# Mutating a minibinder against a Gfo/Idh/MocA-like oxidoreductase

Here is our target, a Gfo/Idh/MocA-like oxidoreductase N-terminal domain-containing protein from the Terrabacteria group: MGHRDSWDDSREVRWGILGAGHISHRFASSLKKVDGARLVAAAGRTPAHVEEFCRAFSIDAAHGHASVDDNGDAAYDALIADPDIDAIYLALPHGMHTRWACRALCAGKAVLCEKPAVLSEEEALSIASTSRERGVLFMEAMKNRFCPMRTRVKDLLASGELGRRRVSFRLSA

And here is our starting minibinder, 64 residues long: DEDDEDEEEYKRLGPEGKREFREMRIETIRQFEEFDEENPGKKGKYKSIARVLLKAFLYAFLAN

Co-folded model of the target and the binder:
Amino acid sequence: MGHRDSWDDSREVRWGILGAGHISHRFASSLKKVDGARLVAAAGRTPAHVEEFCRAFSIDAAHGHASVDDNGDAAYDALIADPDIDAIYLALPHGMHTRWACRALCAGKAVLCEKPAVLSEEEALSIASTSRERGVLFMEAMKNRFCPMRTRVKDLLASGELGRRRVSFRLSA
Amino acid sequence: DEDDEDEEEYKRLGPEGKREFREMRIETIRQFEEFDEENPGKKGKYKSIARVLLKAFLYAFLAN
């Protein structure tokens, strides 16, 4: 018995962007070069940033979502609810990843989440169980090749390679 | 065939870019295969998504 909704390899994967920041600009620029993919929507906190992102990547203004007073919540929900989206690139601040990844997965949207996806094992289990229950793909983006130098310095300080202060060592013990 | 298209663009990467892309490709495939094992019968769309991601990453590496 055939299924009317069977996926055809010639179908474009339609993408929505959660977070209209600099890392999303890099992803969008690369995605625009890929045959079989199309950027269709973007969401963020700041109307001007979303408008500019949509203009830069030829996203219909009707599919640019911004909401200021709720830290972007209504905009993110509107993007997730869009029936024209197959996959979401999630580039919100780290503390927001689990909530919005799970909401997107529950809505049947595949998620590519910018690294680091989660900050705890509890969050990782929450996302994994949601992906499994819904049968919807979740992926963590590996290696941010264009990571800012400040981020690399913070990573070195956290690892102790530049030296540790005794106060920090005692607090962790 | 699809590997042939990626191969041409892959060849334009420098030695470090090639190594980094191979590592990312291995991890992307690992994540997809883990999903596919747990979700039999849902392969088509999510395979297309993984393929799009690998190409997008390759173009991101080339933009350096």
């Amino acid at each position: 018995m055939g299924h009317r909704d069977s996926w055809d390899d010639s179908r474009e994967v339609r993408w929505g962007i959660l977070g209209a920041g600099h890392i999303s600009h890099r992803f969008a620029s690369s995605l625009k070069k890929v045959d079989g993919a199309r950027l269709v929507a973007a969401a963020g906190r700041t109307p001007a940033h979303v408008e500019e992102f949509c203009r830069a990547f030829s996203i219909d203004a009707a599919h640019g979502h911004a909401s200021v007073d709720d830290n972007g919540d209504a905009a993110y929900d509107a993007l997730i609810a869009d029936p024209d989206i197959d996959a979401i690139y999630l580039a919100l601040p780290h503390g927001m990843h689990t909530r919005w990844a799970c909401r997107a997965l529950c809505a049947g949207k595949a998620v590519l989440c910018e690294k680091p996806a989660v900050l705890s094992e509890e969050e990782a289990l929450s996302i994994a169980s949601t992906s499994r229950e819904r049968g919807v793909l979740f992926m963590e983006a590996m290696k941010n090749r264009f990571c800012p130098m400040r981020t690399r310095v913070k990573d070195l300080l956290a690892s102790g390679e530049l030296g540790r202060r005794r106060v920090s060592f005692r607090l962790s013990a | 065939d699809e590997d042939d298209e990626d191969e041409e663009e892959y060849k334009r990467l420098g030695p470090e870019g090639k190594r980094e892309f191979r590592e990312m490709r291995i991890e992307t495939i690992r994540q997809f295969e883990e999903f596919d094992e747990e979700n039999p019968g849902k392969k088509g769309k999510y395979k297309s998504i993984a393929r799009v991601l690998l190409k997008a990453f390759l173009y991101a590496f080339l933009a350096n």

At the site, the binder's second helix lays T28, Q31 and F35 along target residues G135 to E140. Its third helix crosses a largely hydrophobic target surface that includes W7, V13, W15, V34 and L112.

Every structure and every change in binding here is a prediction; nothing is measured. A script picks the mutations, and each mutant is built on and compared with the best design so far, the incumbent.

## I49V and F57Y

We begin with I49V and F57Y, and computed binding stays about level. The pose shifts, and the smaller V49 keeps target V13 and W15 while reaching A110 and L137. Binder Y57 settles against target A141, which phenylalanine only grazes. Binder L53, however, loses target W15 and F27, perhaps cancelling those gains. We keep the starting design.

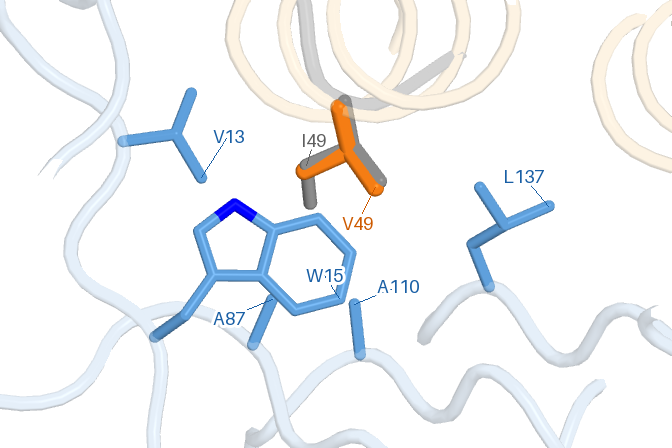
I49V, with the old side chain gray, the new one orange, and target V13, W15, A110 and L137 blue. Here and below, any dashes link polar atoms that lie close in one sampled model; a bond that most other predictions lack is treated as absent in the text.

## M24E, E38D and A60G

The mutant with M24E, E38D and A60G underperforms badly in silico. In helix 2, E24 gains a hydrogen bond to the backbone of target K143 but puts a charge against hydrophobic target M142, while D38 stays peripheral. In helix 3, G60 loses alanine's backbone hydrogen bond to target S30. Either the charge or glycine's tendency to loosen helices could be responsible.

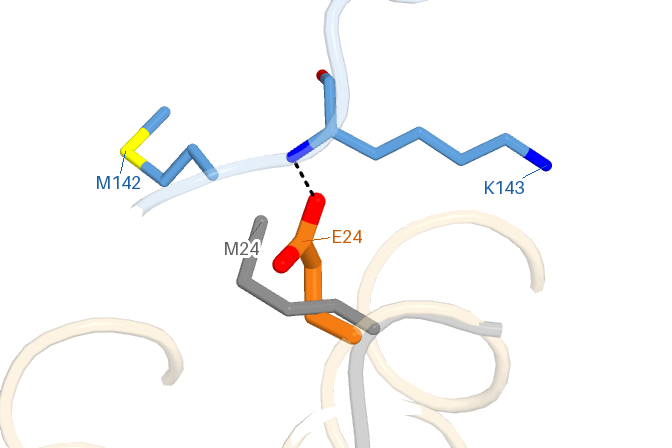
M24E beside target M142 and K143.

## M24F, S48A and V52N

With M24F, S48A and V52N, computed binding goes up. Binder F24 rests on target A141 and M142, where methionine makes little contact. Binder A48 gives up serine's hydrogen bond to target W7 but stays against the ring. Binder N52 keeps valine's contacts with target V13, W15 and A37, loses V34, and hydrogen-bonds to target W15 and the G36 backbone.

Fuller hydrophobic contact and an amide with polar partners may both help, though we cannot separate them. All three mutations enter the incumbent.

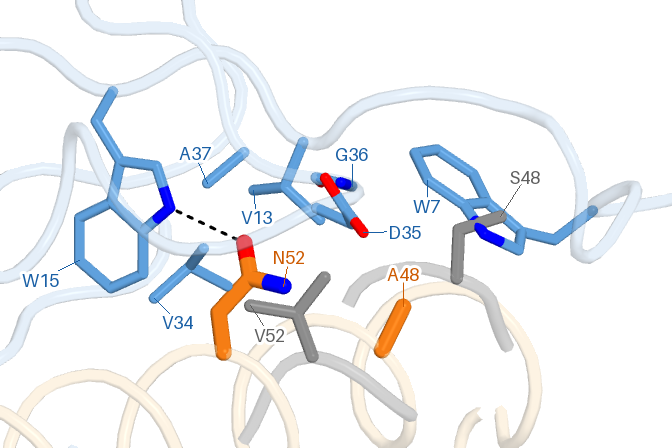
V52N and S48A with target W7, V13, W15, G36 and A37.

## F32M, F35Y and E37N

Next come F32M, F35Y and E37N, which the calculation strongly disfavors. All sit in helix 2. Y35 retains the contacts with target G135, V136 and L137 and adds a hydrogen bond to the G135 backbone. Binder M32 reaches target L137, and position 37 stays out of contact. The pose shifts, but these contacts do not explain the loss.

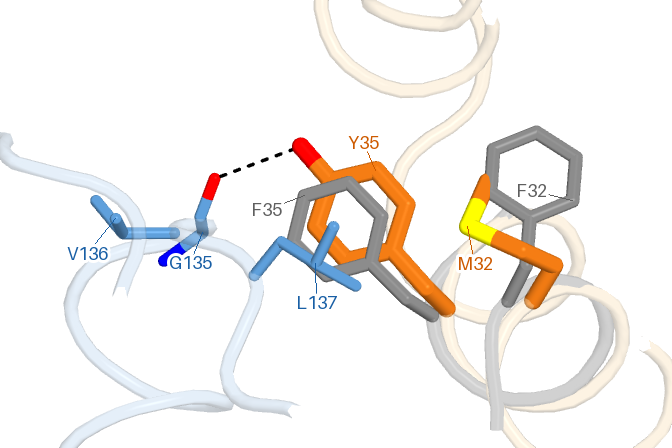
F35Y and F32M with target G135, V136 and L137.

## E34Y, R51W and N64Q

Computed binding goes down with E34Y, R51W and N64Q. Binder position 34 has no lasting contact either way. W51, in helix 3, gains target F169, while the binder's last residue loses a faint touch on target R26. One possible cost is replacing charged, helix-friendly surface residues with bulky aromatics.

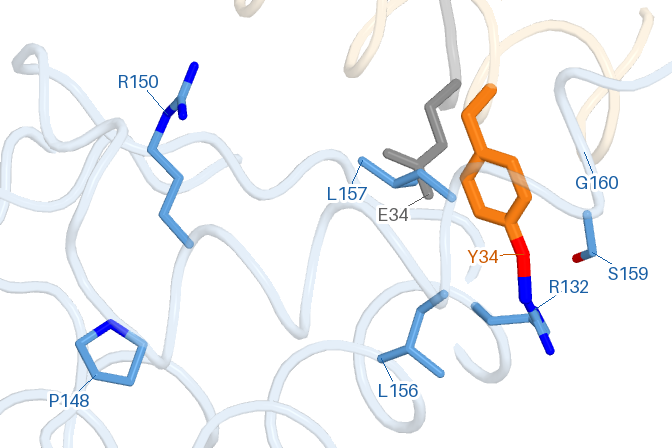
E34Y, with target R132, P148, R150 and L156 in view.

## L53V and Y59Q

The pair L53V and Y59Q outperforms the incumbent in silico. Both shrink side chains in helix 3. V53 keeps target L112 and trades M139 for W15; binder Q59 keeps target S30 and K33 but releases V34. As the pose shifts, helix 1 gains contacts with the target's C-terminal stretch: binder D4 forms a salt bridge with target R166, and binder Y10 meets target V167.

Perhaps the smaller side chains let the whole binder seat more comfortably. We carry both mutations forward.

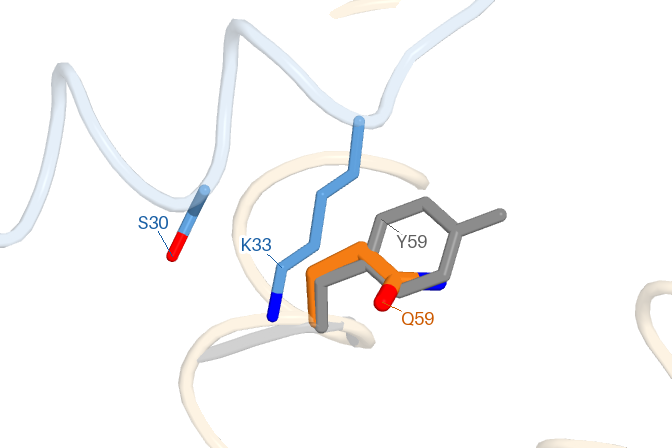
Y59Q beside target S30 and K33.

## F32L and N39F

Introduce F32L and N39F, and computed binding drops sharply. In the incumbent, F32 lies against target L171; leucine only brushes target L162. In the binder's loop, F39 contacts target R132 and G135, whereas asparagine just skims G135. The binder adopts a different pose, possibly because one aromatic support disappears as another appears elsewhere.

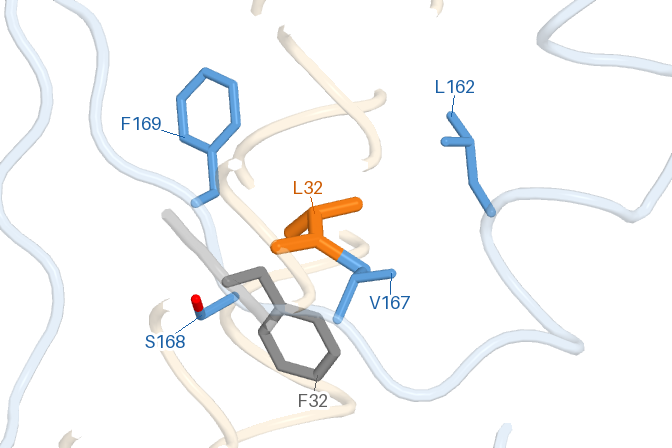
F32L with target L162, V167, S168 and F169.

## E27S, F32L and N39F

Combining E27S with F32L and N39F is also heavily disfavored by the calculation. Binder position 27 makes no steady contact before or after. L32 exchanges target L171 for L162, binder F39 again finds target R132 and G135, and the pose is again different. The shared pair looks responsible, though we cannot say which member.

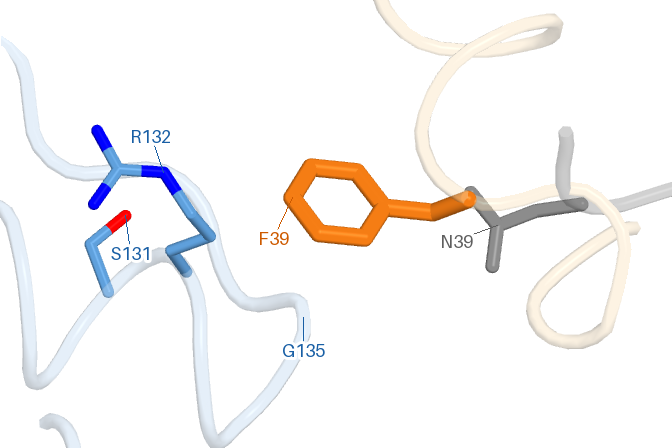
N39F with target S131, R132 and G135.

## E27S and R51M

E27S with R51M makes no appreciable difference to computed binding. S27, in helix 2, only skims target M142 and K143. Binder M51 loses arginine's contact with target F169 and its hydrogen bond to that backbone, and the binder's D4 and Y10 contacts go too. A new salt bridge from binder E20 to target K143 may compensate. The incumbent stays.

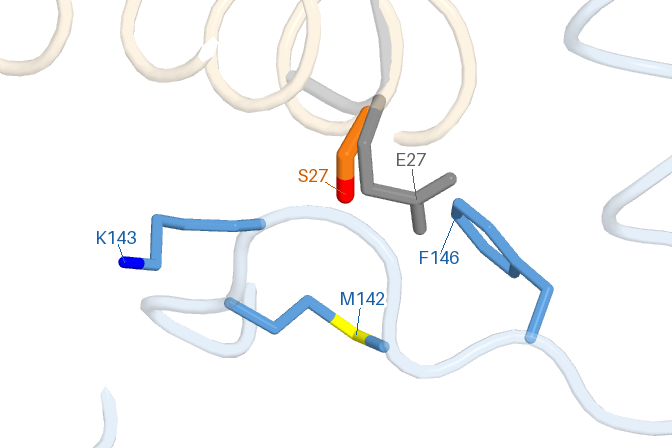
E27S with target M142, K143 and F146.

## E27S and K43E

The calculation is similarly indifferent to E27S with K43E. Binder S27 remains marginal, near target M142. At the start of helix 3, K43 has hydrogen bonds with target D5 and A173, while glutamate scarcely reaches either. Those bonds appear dispensable here, but neither mutation is kept.

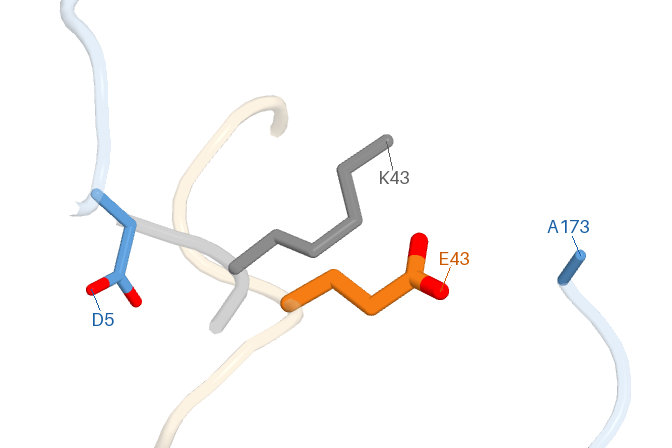
K43E with target D5 and A173.

## D6I and E27S

D6I and E27S together roughly tie with the incumbent in silico. In helix 1, I6 loses aspartate's contact with target F169, while binder S27 grazes target M142 to N144. Binder D4 and Y10 again lose their partners without evident penalty, suggesting that those contacts contribute little.

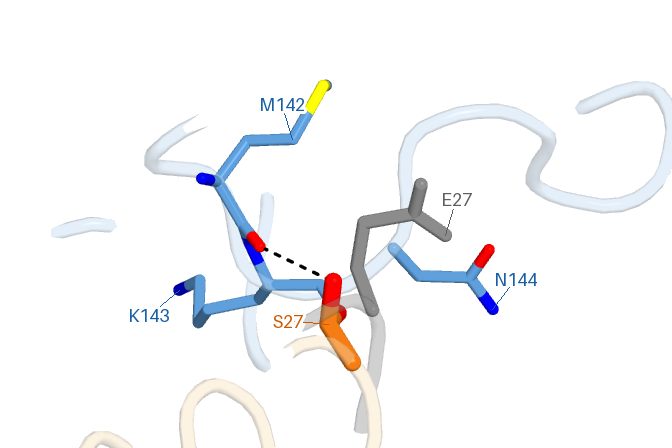
E27S beside target M142, K143 and N144.

## F21L, F35M and N52S

With F21L, F35M and N52S, computed binding goes down steeply. Binder L21 loses the ring's contacts with target V167 and F169. Binder M35 keeps only L137 of the target's G135 to L137 segment. Binder S52, shorter than asparagine, loses the hydrogen bond to target W15 and sits only loosely against its neighbors. The pose changes, and any of these losses could matter.

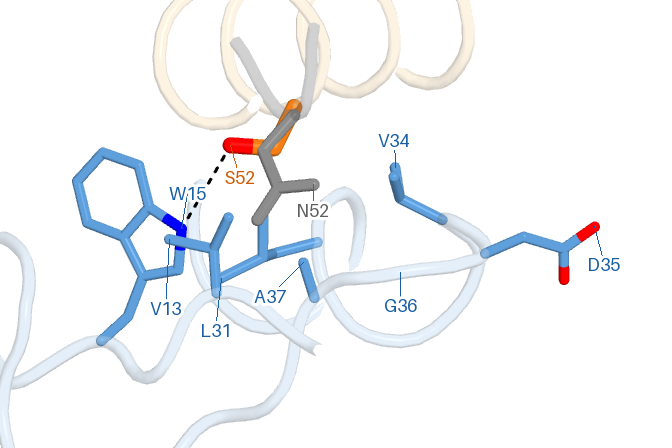
N52S with target V13, W15, L31, V34 and A37.

## D3N, R19K and K45M

D3N, R19K and K45M are neither favored nor disfavored by the calculation. Neutral N3 loses the salt bridge to target R170, and binder position 19 stays off the interface. Binder M45 keeps target W7 and adds D86, but loses a backbone hydrogen bond to target D5. Methionine plausibly stands in for lysine's hydrocarbon stem against the ring. The incumbent is unchanged.

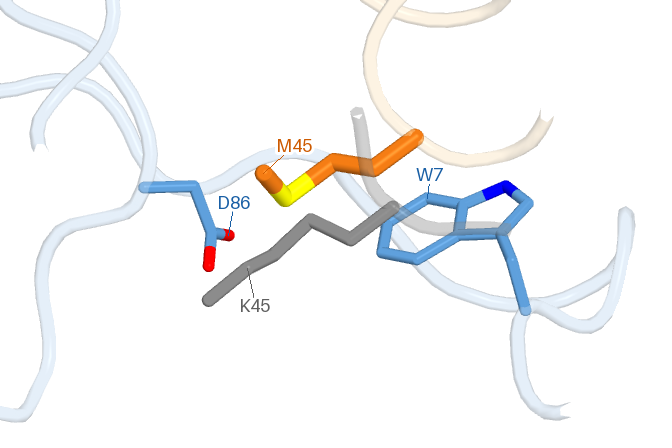
K45M with target W7 and D86.

## E7W, R22H and T28W

The mutant carrying E7W, R22H and T28W underperforms in silico by a wide margin. Binder position 7 loses its salt bridge to target R166, and position 22 its weak contacts with target E161 and G163. Binder W28 keeps target M139 and reaches L112, already a partner of binder V53. Crowding there, or the lost charge pair, might explain the result.

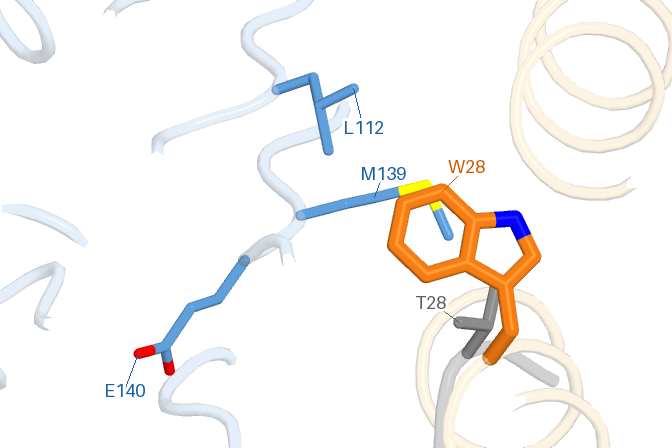
T28W with target L112, M139 and E140.

## E16Y, I49Q and N52Q

The calculation strongly disfavors E16Y, I49Q and N52Q. It cannot place this mutant reliably, so we have only the old contacts to reason from. Binder E16 sits near the like charge of target D155, so removing its charge seems an unlikely culprit. Binder I49 and N52 both cover target V13 and W15, and making one polar while lengthening the other could spoil that fit.

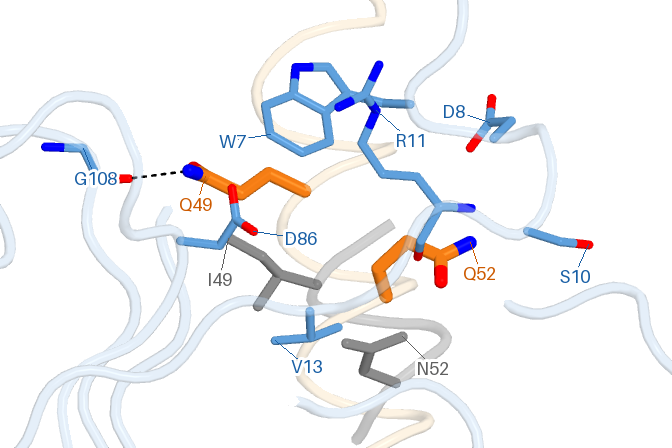
N52Q and I49Q, with target W7, R11, V13 and D86 in view.

## E23L, K45M and L54F

Computed binding falls a long way with E23L, K45M and L54F. In helix 2, L23 swaps light contacts with target M142 and K154 for contact with R152. Binder M45 touches target R4, W7 and D86, while F54, in helix 3, loses leucine's contact with target F169. Since K45M is tolerated in another combination, suspicion falls on the other two.

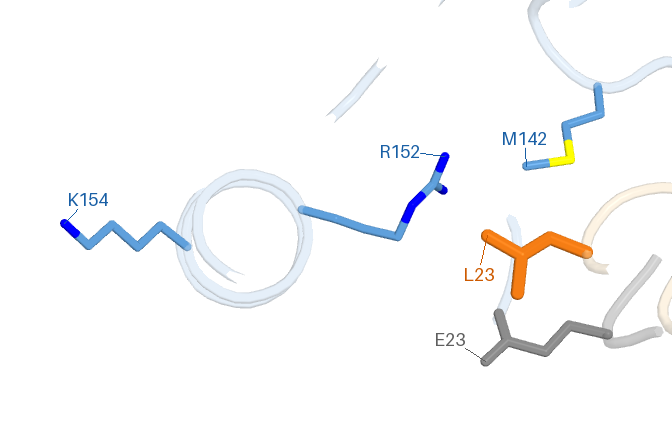
E23L with target M142, R152 and K154.

## F24M, F35L and G44V

F24M, F35L and G44V greatly underperform the incumbent in silico. Restoring methionine at binder position 24 loses target A141 and M142, and binder L35 keeps target L137 but loses G135 and V136. Binder V44 gains target W7 at the expense of glycine's backbone hydrogen bond to target D5. The missing rings are plausible causes, though valine may also strain the start of helix 3.

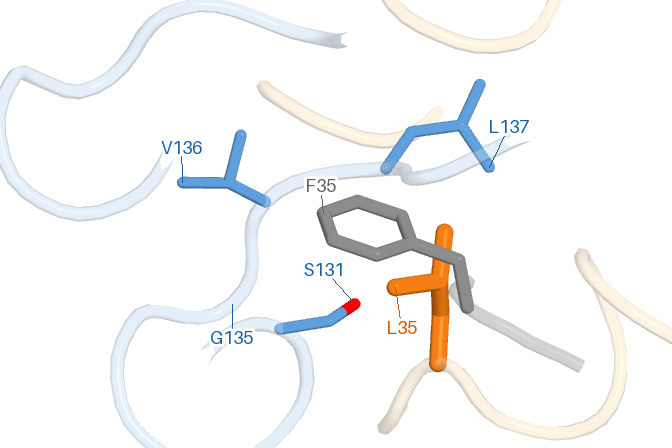
F35L with target S131, G135, V136 and L137.

## M24F, S48A, V52N, L53V and Y59Q together

Our best design overall carries these five mutations and outperforms the start in silico, with a confidently predicted interface.

Its sequence is: DEDDEDEEEYKRLGPEGKREFREFRIETIRQFEEFDEENPGKKGKYKAIARNVLKAFLQAFLAN

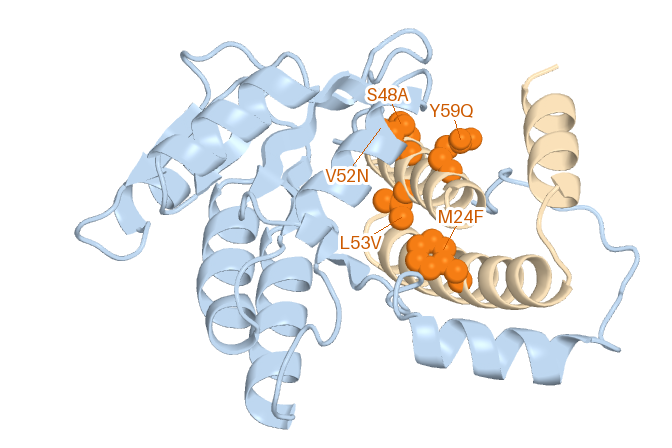
The final complex, with the target pale blue, the binder pale orange, and side chains that differ from the start as orange spheres.

So what does this target want? Because the mutations come in groups, each preference is an inference. Along binder helix 2, the predictions favor phenylalanines: F21 on target V167 and F169, F24 on target A141 and M142, F32 on target L171, and F35 on target G135 to L137.

Along helix 3, they favor compact side chains: A48 against target W7, isoleucine or valine at 49 against target V13 and W15, V53 against target W15 and L112, and L54 against target F169. Asparagine at 52 supplies a hydrogen bond to target W15, while binder Q59 and A60 meet target S30.

Several polar contacts, including those of binder D3, D4, K43 and R51, seem negotiable. The predictions argue against replacing the helix 2 phenylalanines, even with tyrosine at 35, and against a negative charge at 24, bulky rings at 28, 39 or 54, glutamine at 49, serine or glutamine at 52, and glycine at 60.